Designing a nanobody against Vairimorpha ubiquitin-related modifier 1

The starting design is a 114-residue nanobody that sits against a partly hydrophobic, partly acidic surface of its target, ubiquitin-related modifier 1 from Vairimorpha. All structures and binding outcomes here come from computation, not measurement.

Target sequence: MIVKFSGSSDTTLNNKSYTMHNLKSVRDVFIQIHKDITVEFTNADGSIKDGVLCLLDDSDWELTNCYESDIKNVHTITLINTIHGG

Starting nanobody: DVQLQESGGGLVQAGGSLRLSCAASGSDSLIIIMGWWRQAPGKEREFVARILFSGSPRLADSVKGRFTISIDSAENTLALQMNRLKPEDTAVYYCFAYSGSQYWGQGTQVTVSS

The two are predicted to dock like this:
Amino acid sequence: MIVKFSGSSDTTLNNKSYTMHNLKSVRDVFIQIHKDITVEFTNADGSIKDGVLCLLDDSDWELTNCYESDIKNVHTITLINTIHGG
Amino acid sequence: DVQLQESGGGLVQAGGSLRLSCAASGSDSLIIIMGWWRQAPGKEREFVARILFSGSPRLADSVKGRFTISIDSAENTLALQMNRLKPEDTAVYYCFAYSGSQYWGQGTQVTVSS
């Protein structure tokens, strides 16, 4: 599974792909992001921060019920921060 | 690149209505999401409404029941119908598109007087 970011204040995060293995839920992905990559998009408990959009293979995660989304066949998760613009 | 042009902003009395439009153009765009964000003076930009190009809308709680978002896929035009406007809705409204990168319009001012 690949994770991508857009709209980070750390420009080195934008346009980079991060590989993650053996994660079974969206919540676990968001916890791992907070722990290992950046605190900008998710909280330590795996919740998404306000103003962040989540795409699962270019579909809004809300179509598959957000945190309850089945990510077994998801190749790419994209987090998009829109609060700070750009 | 995607270019976004907003229109339809203006001055309106509280309780009134406005309809914002955003035309999207560009040579390389596969647009996934379009939406509206707004920014009042001294505040951070906040989410108002978004819609997948396939048609599922999402609105902020503060505007549910008052605002409607739609997209005309034949004309690549995003619309925001704003009803029962309140002074708190006063802001610059920005059109947003995501197609692998984020694109923002220049903004259109909406002013709601009491």

Numbering runs sequentially along each chain, not by an antibody scheme. In CDR1, I32 lies against target D58 and I33 against target L55. In CDR2, R50 touches target L53 and forms salt bridges with target D60 and E62, L52 meets target D60 and L63, and R58 pairs with target E62. Framework W37 and CDR3's F96 rest on target T82, with W37 also hydrogen-bonding to it. Further along CDR3, Y98 covers target L55 and I80, while Q102 touches target I80 and hydrogen-bonds to target S6 and the N81 backbone.

Every substitution is in the nanobody. Each mutant is made from and compared with the incumbent, the best design so far.

Q: What does I32→L/Y98→P do?

A: It is predicted to destabilize the complex. No reliable pose emerges, so new contacts cannot be read. Proline removes the ring that covered target L55 and I80 and constrains the CDR3 backbone, a plausible cost, though leucine beside target D58 may contribute.

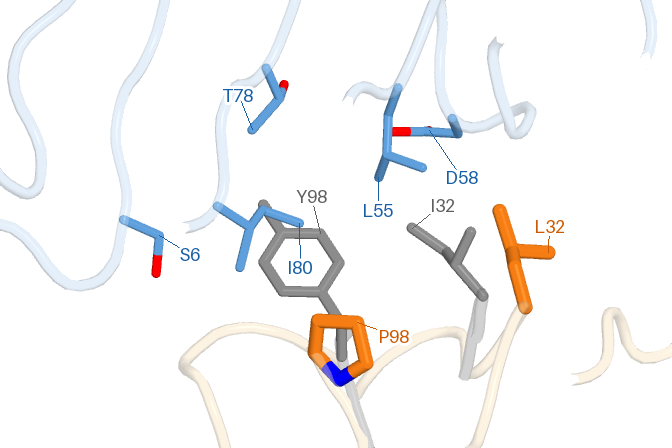
I32→L/Y98→P laid onto the incumbent's pose near target L55, D58 and I80, with old side chains gray, new ones orange and target residues blue. In every panel, a dashed line is a polar contact in that particular model; the discussion ignores those that don't recur across predictions.

Q: How does F96→Y fare?

A: Predicted stability is essentially unchanged, and F96 stays. Either ring rests on target T82, so the added hydroxyl seems tolerated but unrewarded.

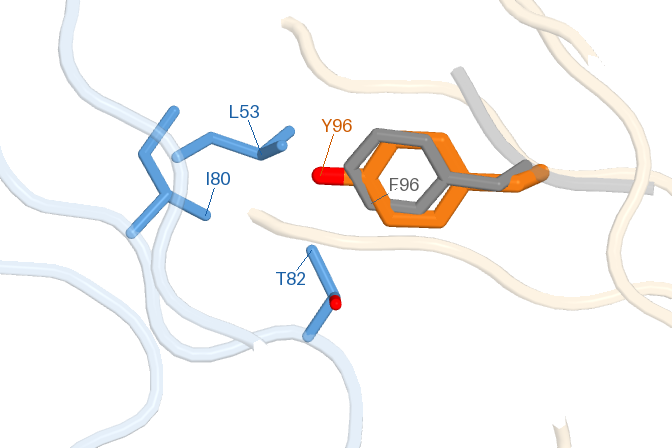
F96→Y beside target L53, I80 and T82.

Q: What about F96→Y/Y98→P/Q102→F?

A: This mutant is predicted to destabilize the complex, and its placement is uncertain. Since F96→Y alone is neutral, suspicion falls on losing the ring at 98 or Q102's hydrogen bonds, which phenylalanine's side chain cannot make.

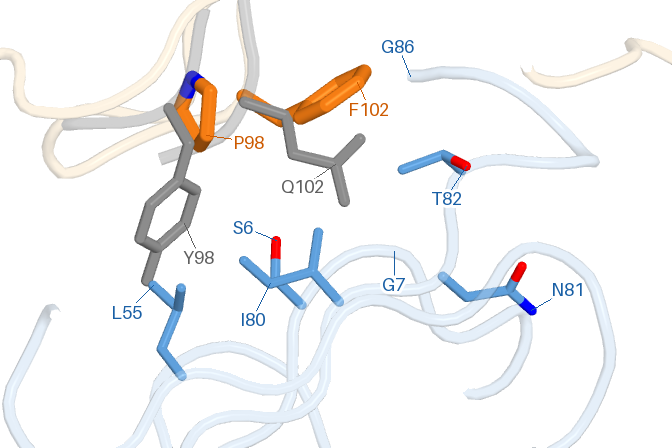
Y98→P and Q102→F laid onto the incumbent's pose near target S6, L55 and I80.

Q: What follows from S56→Y/F96→L/Q102→H?

A: Destabilization is predicted. S56 in CDR2 only grazed target L63, whereas F96 lay on target T82 and Q102 bonded to target S6. Without a dependable pose, the contacts cannot say which substitution is responsible.

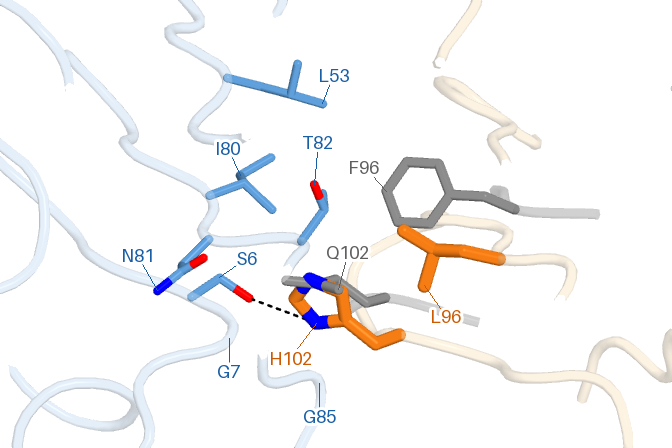
F96→L and Q102→H near target S6, I80 and T82.

Q: How does I32→L/I33→V/Y98→W compare?

A: It is predicted to destabilize the complex and cannot be placed with confidence. Valine shortens one side chain facing target L55 while tryptophan enlarges another, so hydrophobic character may be insufficient without the fitting shape.

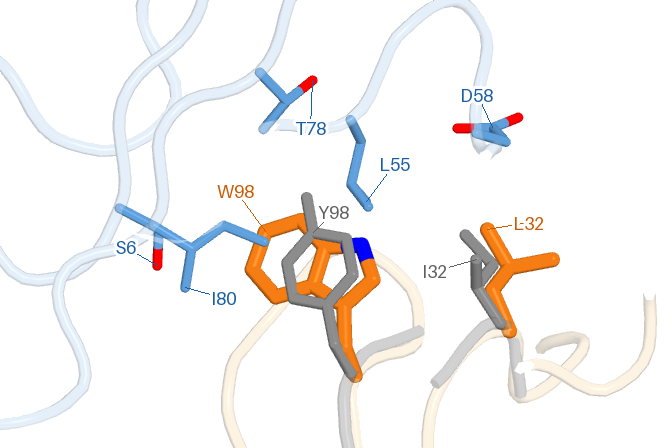
I32→L and Y98→W near target L55, D58 and I80.

Q: And R58→Y/Y98→N?

A: The prediction is a destabilized complex, with no trustworthy pose. Tyrosine cannot keep R58's salt bridge to target E62, and small, polar asparagine is a poor match for target L55 and I80. Either could matter.

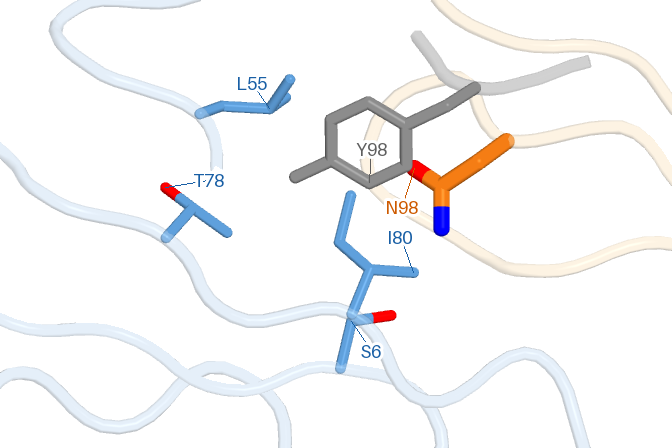
Y98→N beside target L55, T78 and I80.

Q: What happens with L52→Y/Y98→F?

A: The pair is predicted to stabilize the complex and becomes the incumbent. Position 52 trades contacts with target D60 and L63 for one with L55. F98 keeps target L55 and I80 and adds T78. Dropping a hydroxyl may suit this nonpolar strand surface, though the two substitutions cannot be credited separately.

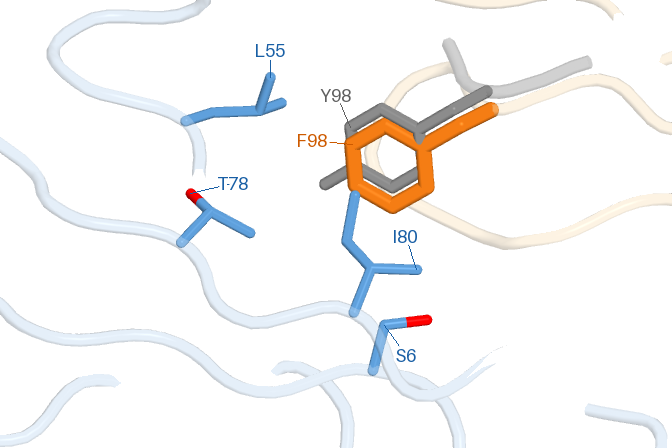
Y98→F beside target L55, T78 and I80.

Q: What is the effect of R58→L/S101→K?

A: The complex is predicted to be destabilized, and the pose is unresolved. Leucine gives up the salt bridge to target E62, while lysine puts a long, positive side chain where S101 in CDR3 just brushed target N15. Their effects are not separable.

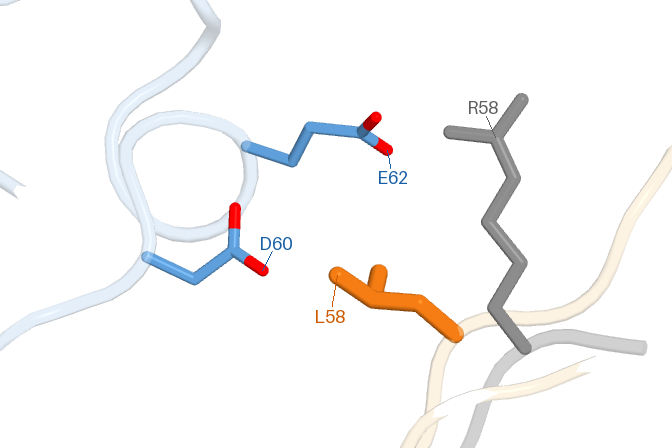
R58→L near target D60 and E62.

Q: What does I33→F do?

A: It is predicted to stabilize the complex and is carried forward. Isoleucine touched target L55, whereas phenylalanine reaches target L53 and I80, probably filling the hydrophobic patch more fully. Its neighbours adjust too: R50 regains a salt bridge and Y52 gains a hydrogen bond, both with target D60, while F98 exchanges target T78 for S6.

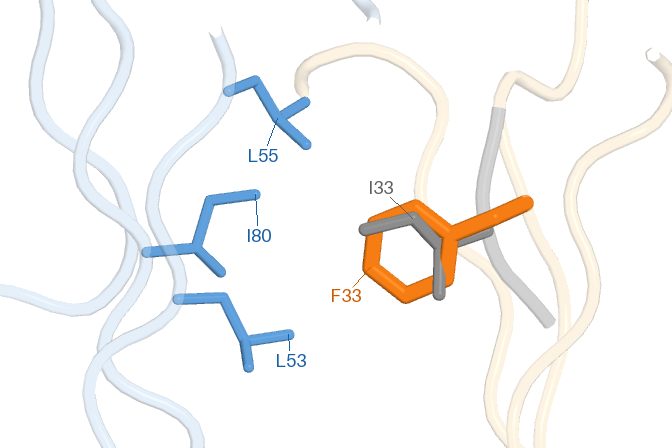
I33→F among target L53, L55 and I80.

Q: How does G100→Q fare?

A: It leaves predicted stability about level and is not kept. This CDR3 glycine only skimmed target S6, and glutamine finds no lasting partner. F33 picks up target L55, with no evident benefit.

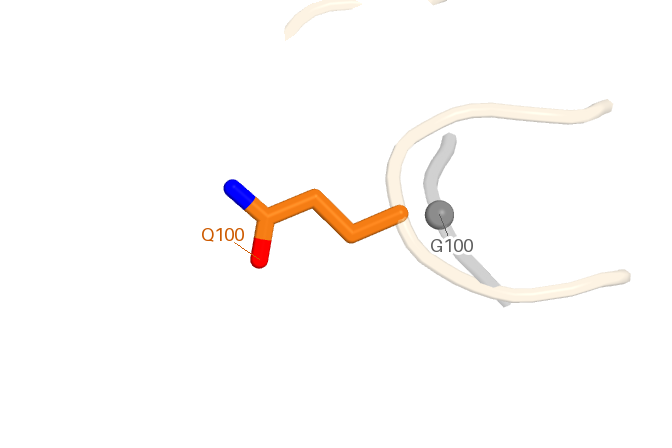
G100→Q, with no target residue close enough to be drawn.

Q: What about S101→D/Q102→S?

A: Stabilization is predicted, making this mutant the incumbent. S101 had no consistent contact, but D101 hydrogen-bonds to target N15. S102 gives up glutamine's bond to the target N81 backbone and holds target S6 through both side chain and backbone. Short polar groups appear to suit this edge, although the gain belongs to the pair.

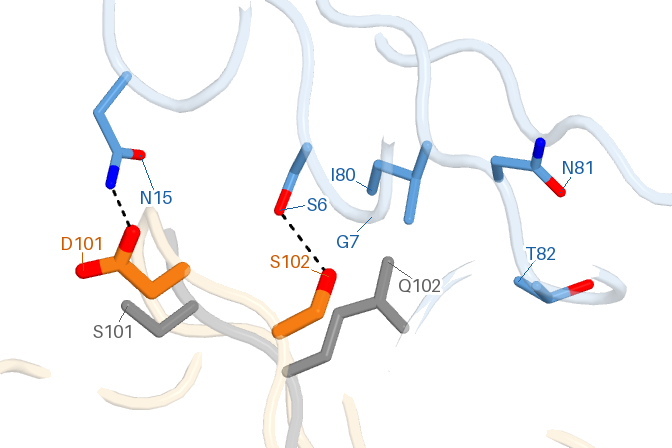
S101→D/Q102→S near target S6, N15 and N81.

Q: What comes of I32→V?

A: The complex is predicted to be about as stable as before, so I32 remains. Valine still lies against target D58, suggesting that isoleucine's extra carbon matters little. An additional hydrogen bond from D101 to target S6 brings no clear gain.

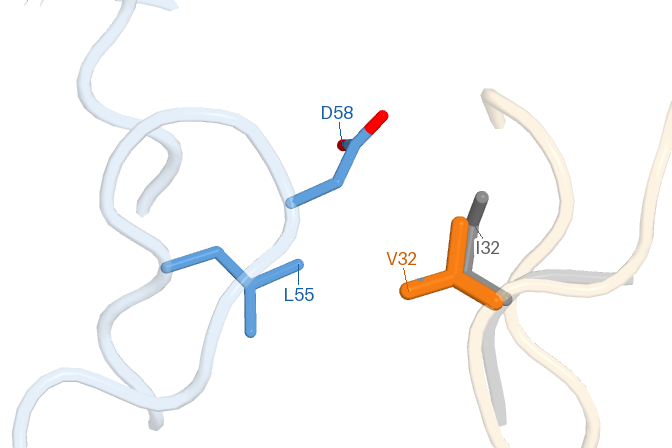
I32→V near target L55 and D58.

Q: And I32→V/F98→L/S102→F?

A: This combination is predicted to destabilize the complex sharply, leaving no credible pose. I32→V alone is neutral, which points toward CDR3. Leucine replaces a ring that in the incumbent spans target S6, L55, T78 and I80, and phenylalanine removes the hydroxyl bonded to target S6.

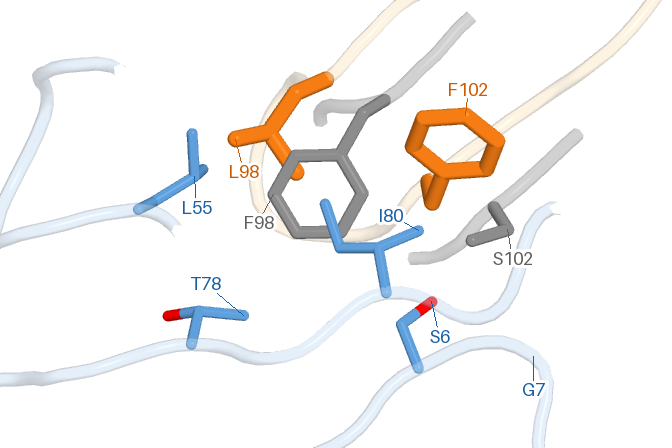
F98→L and S102→F near target S6, L55 and I80.

Q: How does I32→P/F33→I/R50→Y compare?

A: A large destabilization is predicted. P32 loses target D58, and I33 keeps only target L55, releasing L53 and I80. Y50 hydrogen-bonds to target D60 but forfeits arginine's two salt bridges and its contact with target L53. Y52 also slips from target L55 and D60. New contacts elsewhere, including Y52 with the target D58 backbone, apparently cannot offset these combined losses.

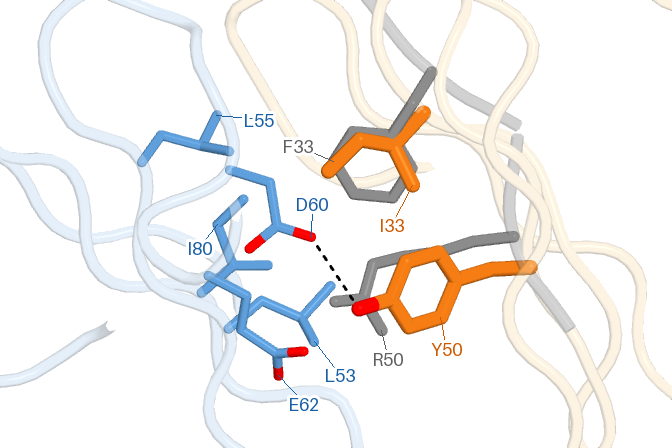
F33→I and R50→Y near target L53, L55, D60, E62 and I80.

Q: What happens with F53→R/S56→Y/R58→P?

A: These CDR2 substitutions are predicted to stabilize the complex, and all are carried forward. Nanobody position 53 makes no persistent contact before or after. Y56, unlike the serine, lies against target D60 and L63 and hydrogen-bonds to E62. P58 surrenders the salt bridge and only grazes target D60 and E62. Tyrosine's contacts may compensate, but this mutant does not isolate them, and S56→Y appeared earlier in an unfavorable combination.

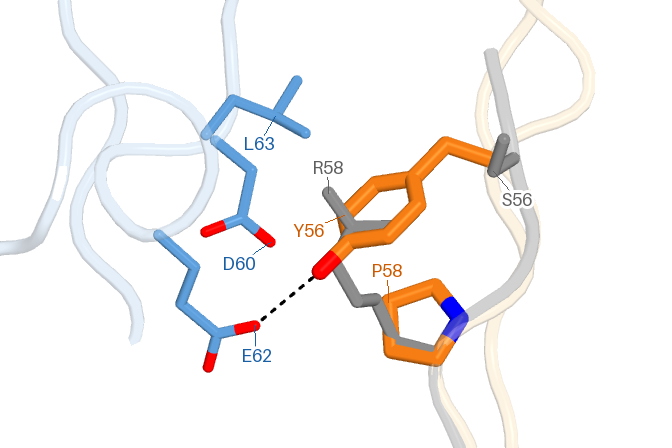
S56→Y and R58→P near target D60, E62 and L63.

Q: What follows from Y52→W/F96→I?

A: The pair is predicted to destabilize the complex severely, and no pose is convincing. Y52 touched target L55 and D60 and hydrogen-bonded to D60, an arrangement that bulkier tryptophan may not reproduce. F96 made only slight contact with target I80, but could also support the nanobody's own structure.

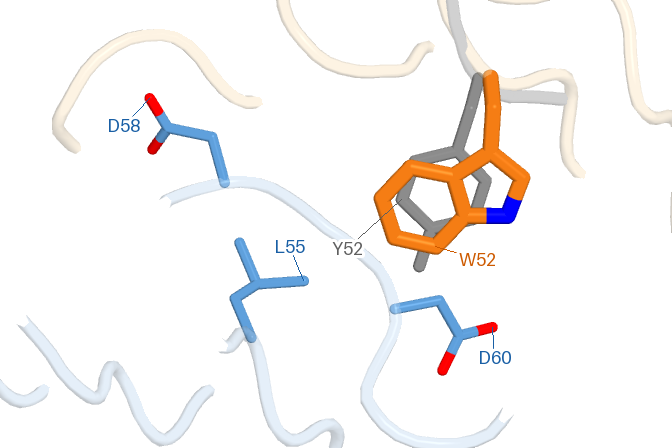
Y52→W near target L55, D58 and D60.

Q: What does F33→G/S102→A do?

A: The complex is predicted to be greatly destabilized, with no well-defined pose. Glycine removes the ring lying on target L53 and I80, and alanine removes the hydroxyl bonded to target S6. The earlier gain from I33→F suggests that the missing ring is at least part of the cause.

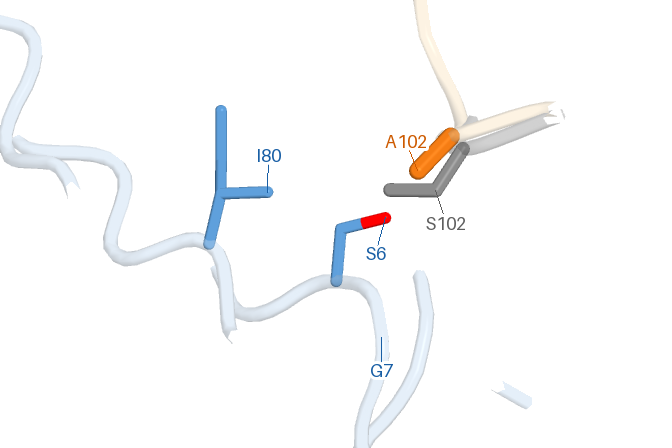
S102→A laid onto the incumbent's pose near target S6, G7 and I80.

Q: How does Y56→I fare?

A: It is predicted to destabilize the complex strongly. Isoleucine keeps none of tyrosine's steady contacts with target D60, E62 and L63. New contacts, from nanobody E44 to target I83 and from P57 to target D60, do not make up the difference. This single substitution suggests that tyrosine's reach and hydroxyl matter here, beyond hydrophobicity alone.

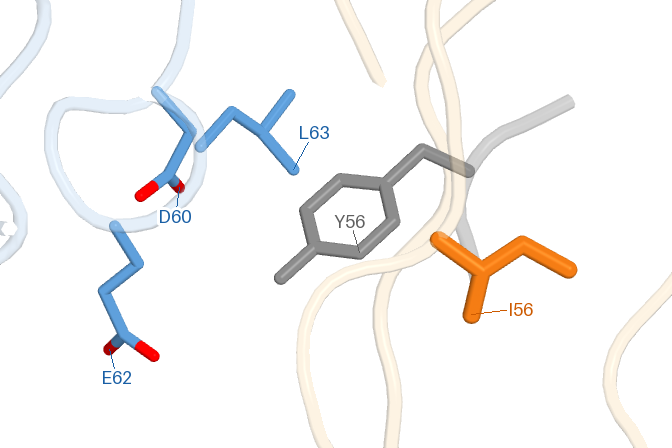
Y56→I near target D60, E62 and L63.

The best design overall carries I33→F/L52→Y/F53→R/S56→Y/R58→P/Y98→F/S101→D/Q102→S. It is predicted to form a far more stable complex than the starting nanobody, and its interface is modelled with confidence.

Final nanobody: DVQLQESGGGLVQAGGSLRLSCAASGSDSLIIFMGWWRQAPGKEREFVARIYRSGYPPLADSVKGRFTISIDSAENTLALQMNRLKPEDTAVYYCFAFSGDSYWGQGTQVTVSS

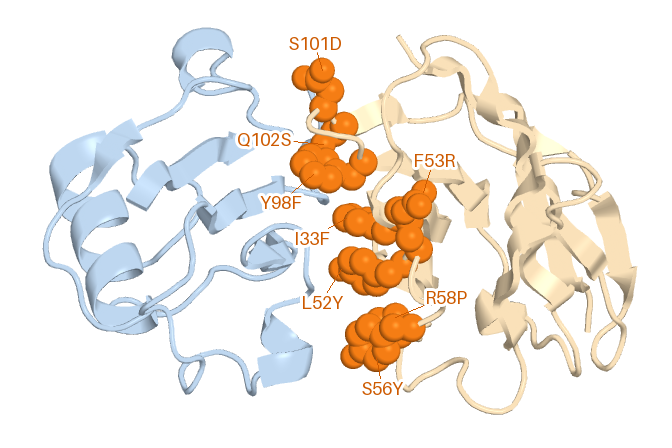
The whole final complex, with the target pale blue, the nanobody pale orange and side chains that differ from the start as orange spheres.

The predictions favor aromatic cover for the target's hydrophobic strands: F33 on L53 and I80, and F98 across L55, T78 and I80. At the target's acidic D60 and E62, they favor positive R50 and two tyrosines, Y52 and Y56, which combine packing with hydrogen bonds. At the polar edge, short D101 and S102 bond to target N15 and S6. Framework W37, R45 and W104 hold target T82, though none is varied here. The evidence from single substitutions is clearest for F33 and Y56.

There is some latitude for valine at nanobody position 32, tyrosine at 96 and glutamine at 100, and R58's salt bridge is dispensable in the design with Y56. The predictions argue against shrinking F33 or putting isoleucine at 56. More tentatively, because the evidence comes from combined substitutions, they disfavor replacing R50, tryptophan at 52 or 98, nonaromatic residues at 96 or 98, and nonpolar side chains at 102.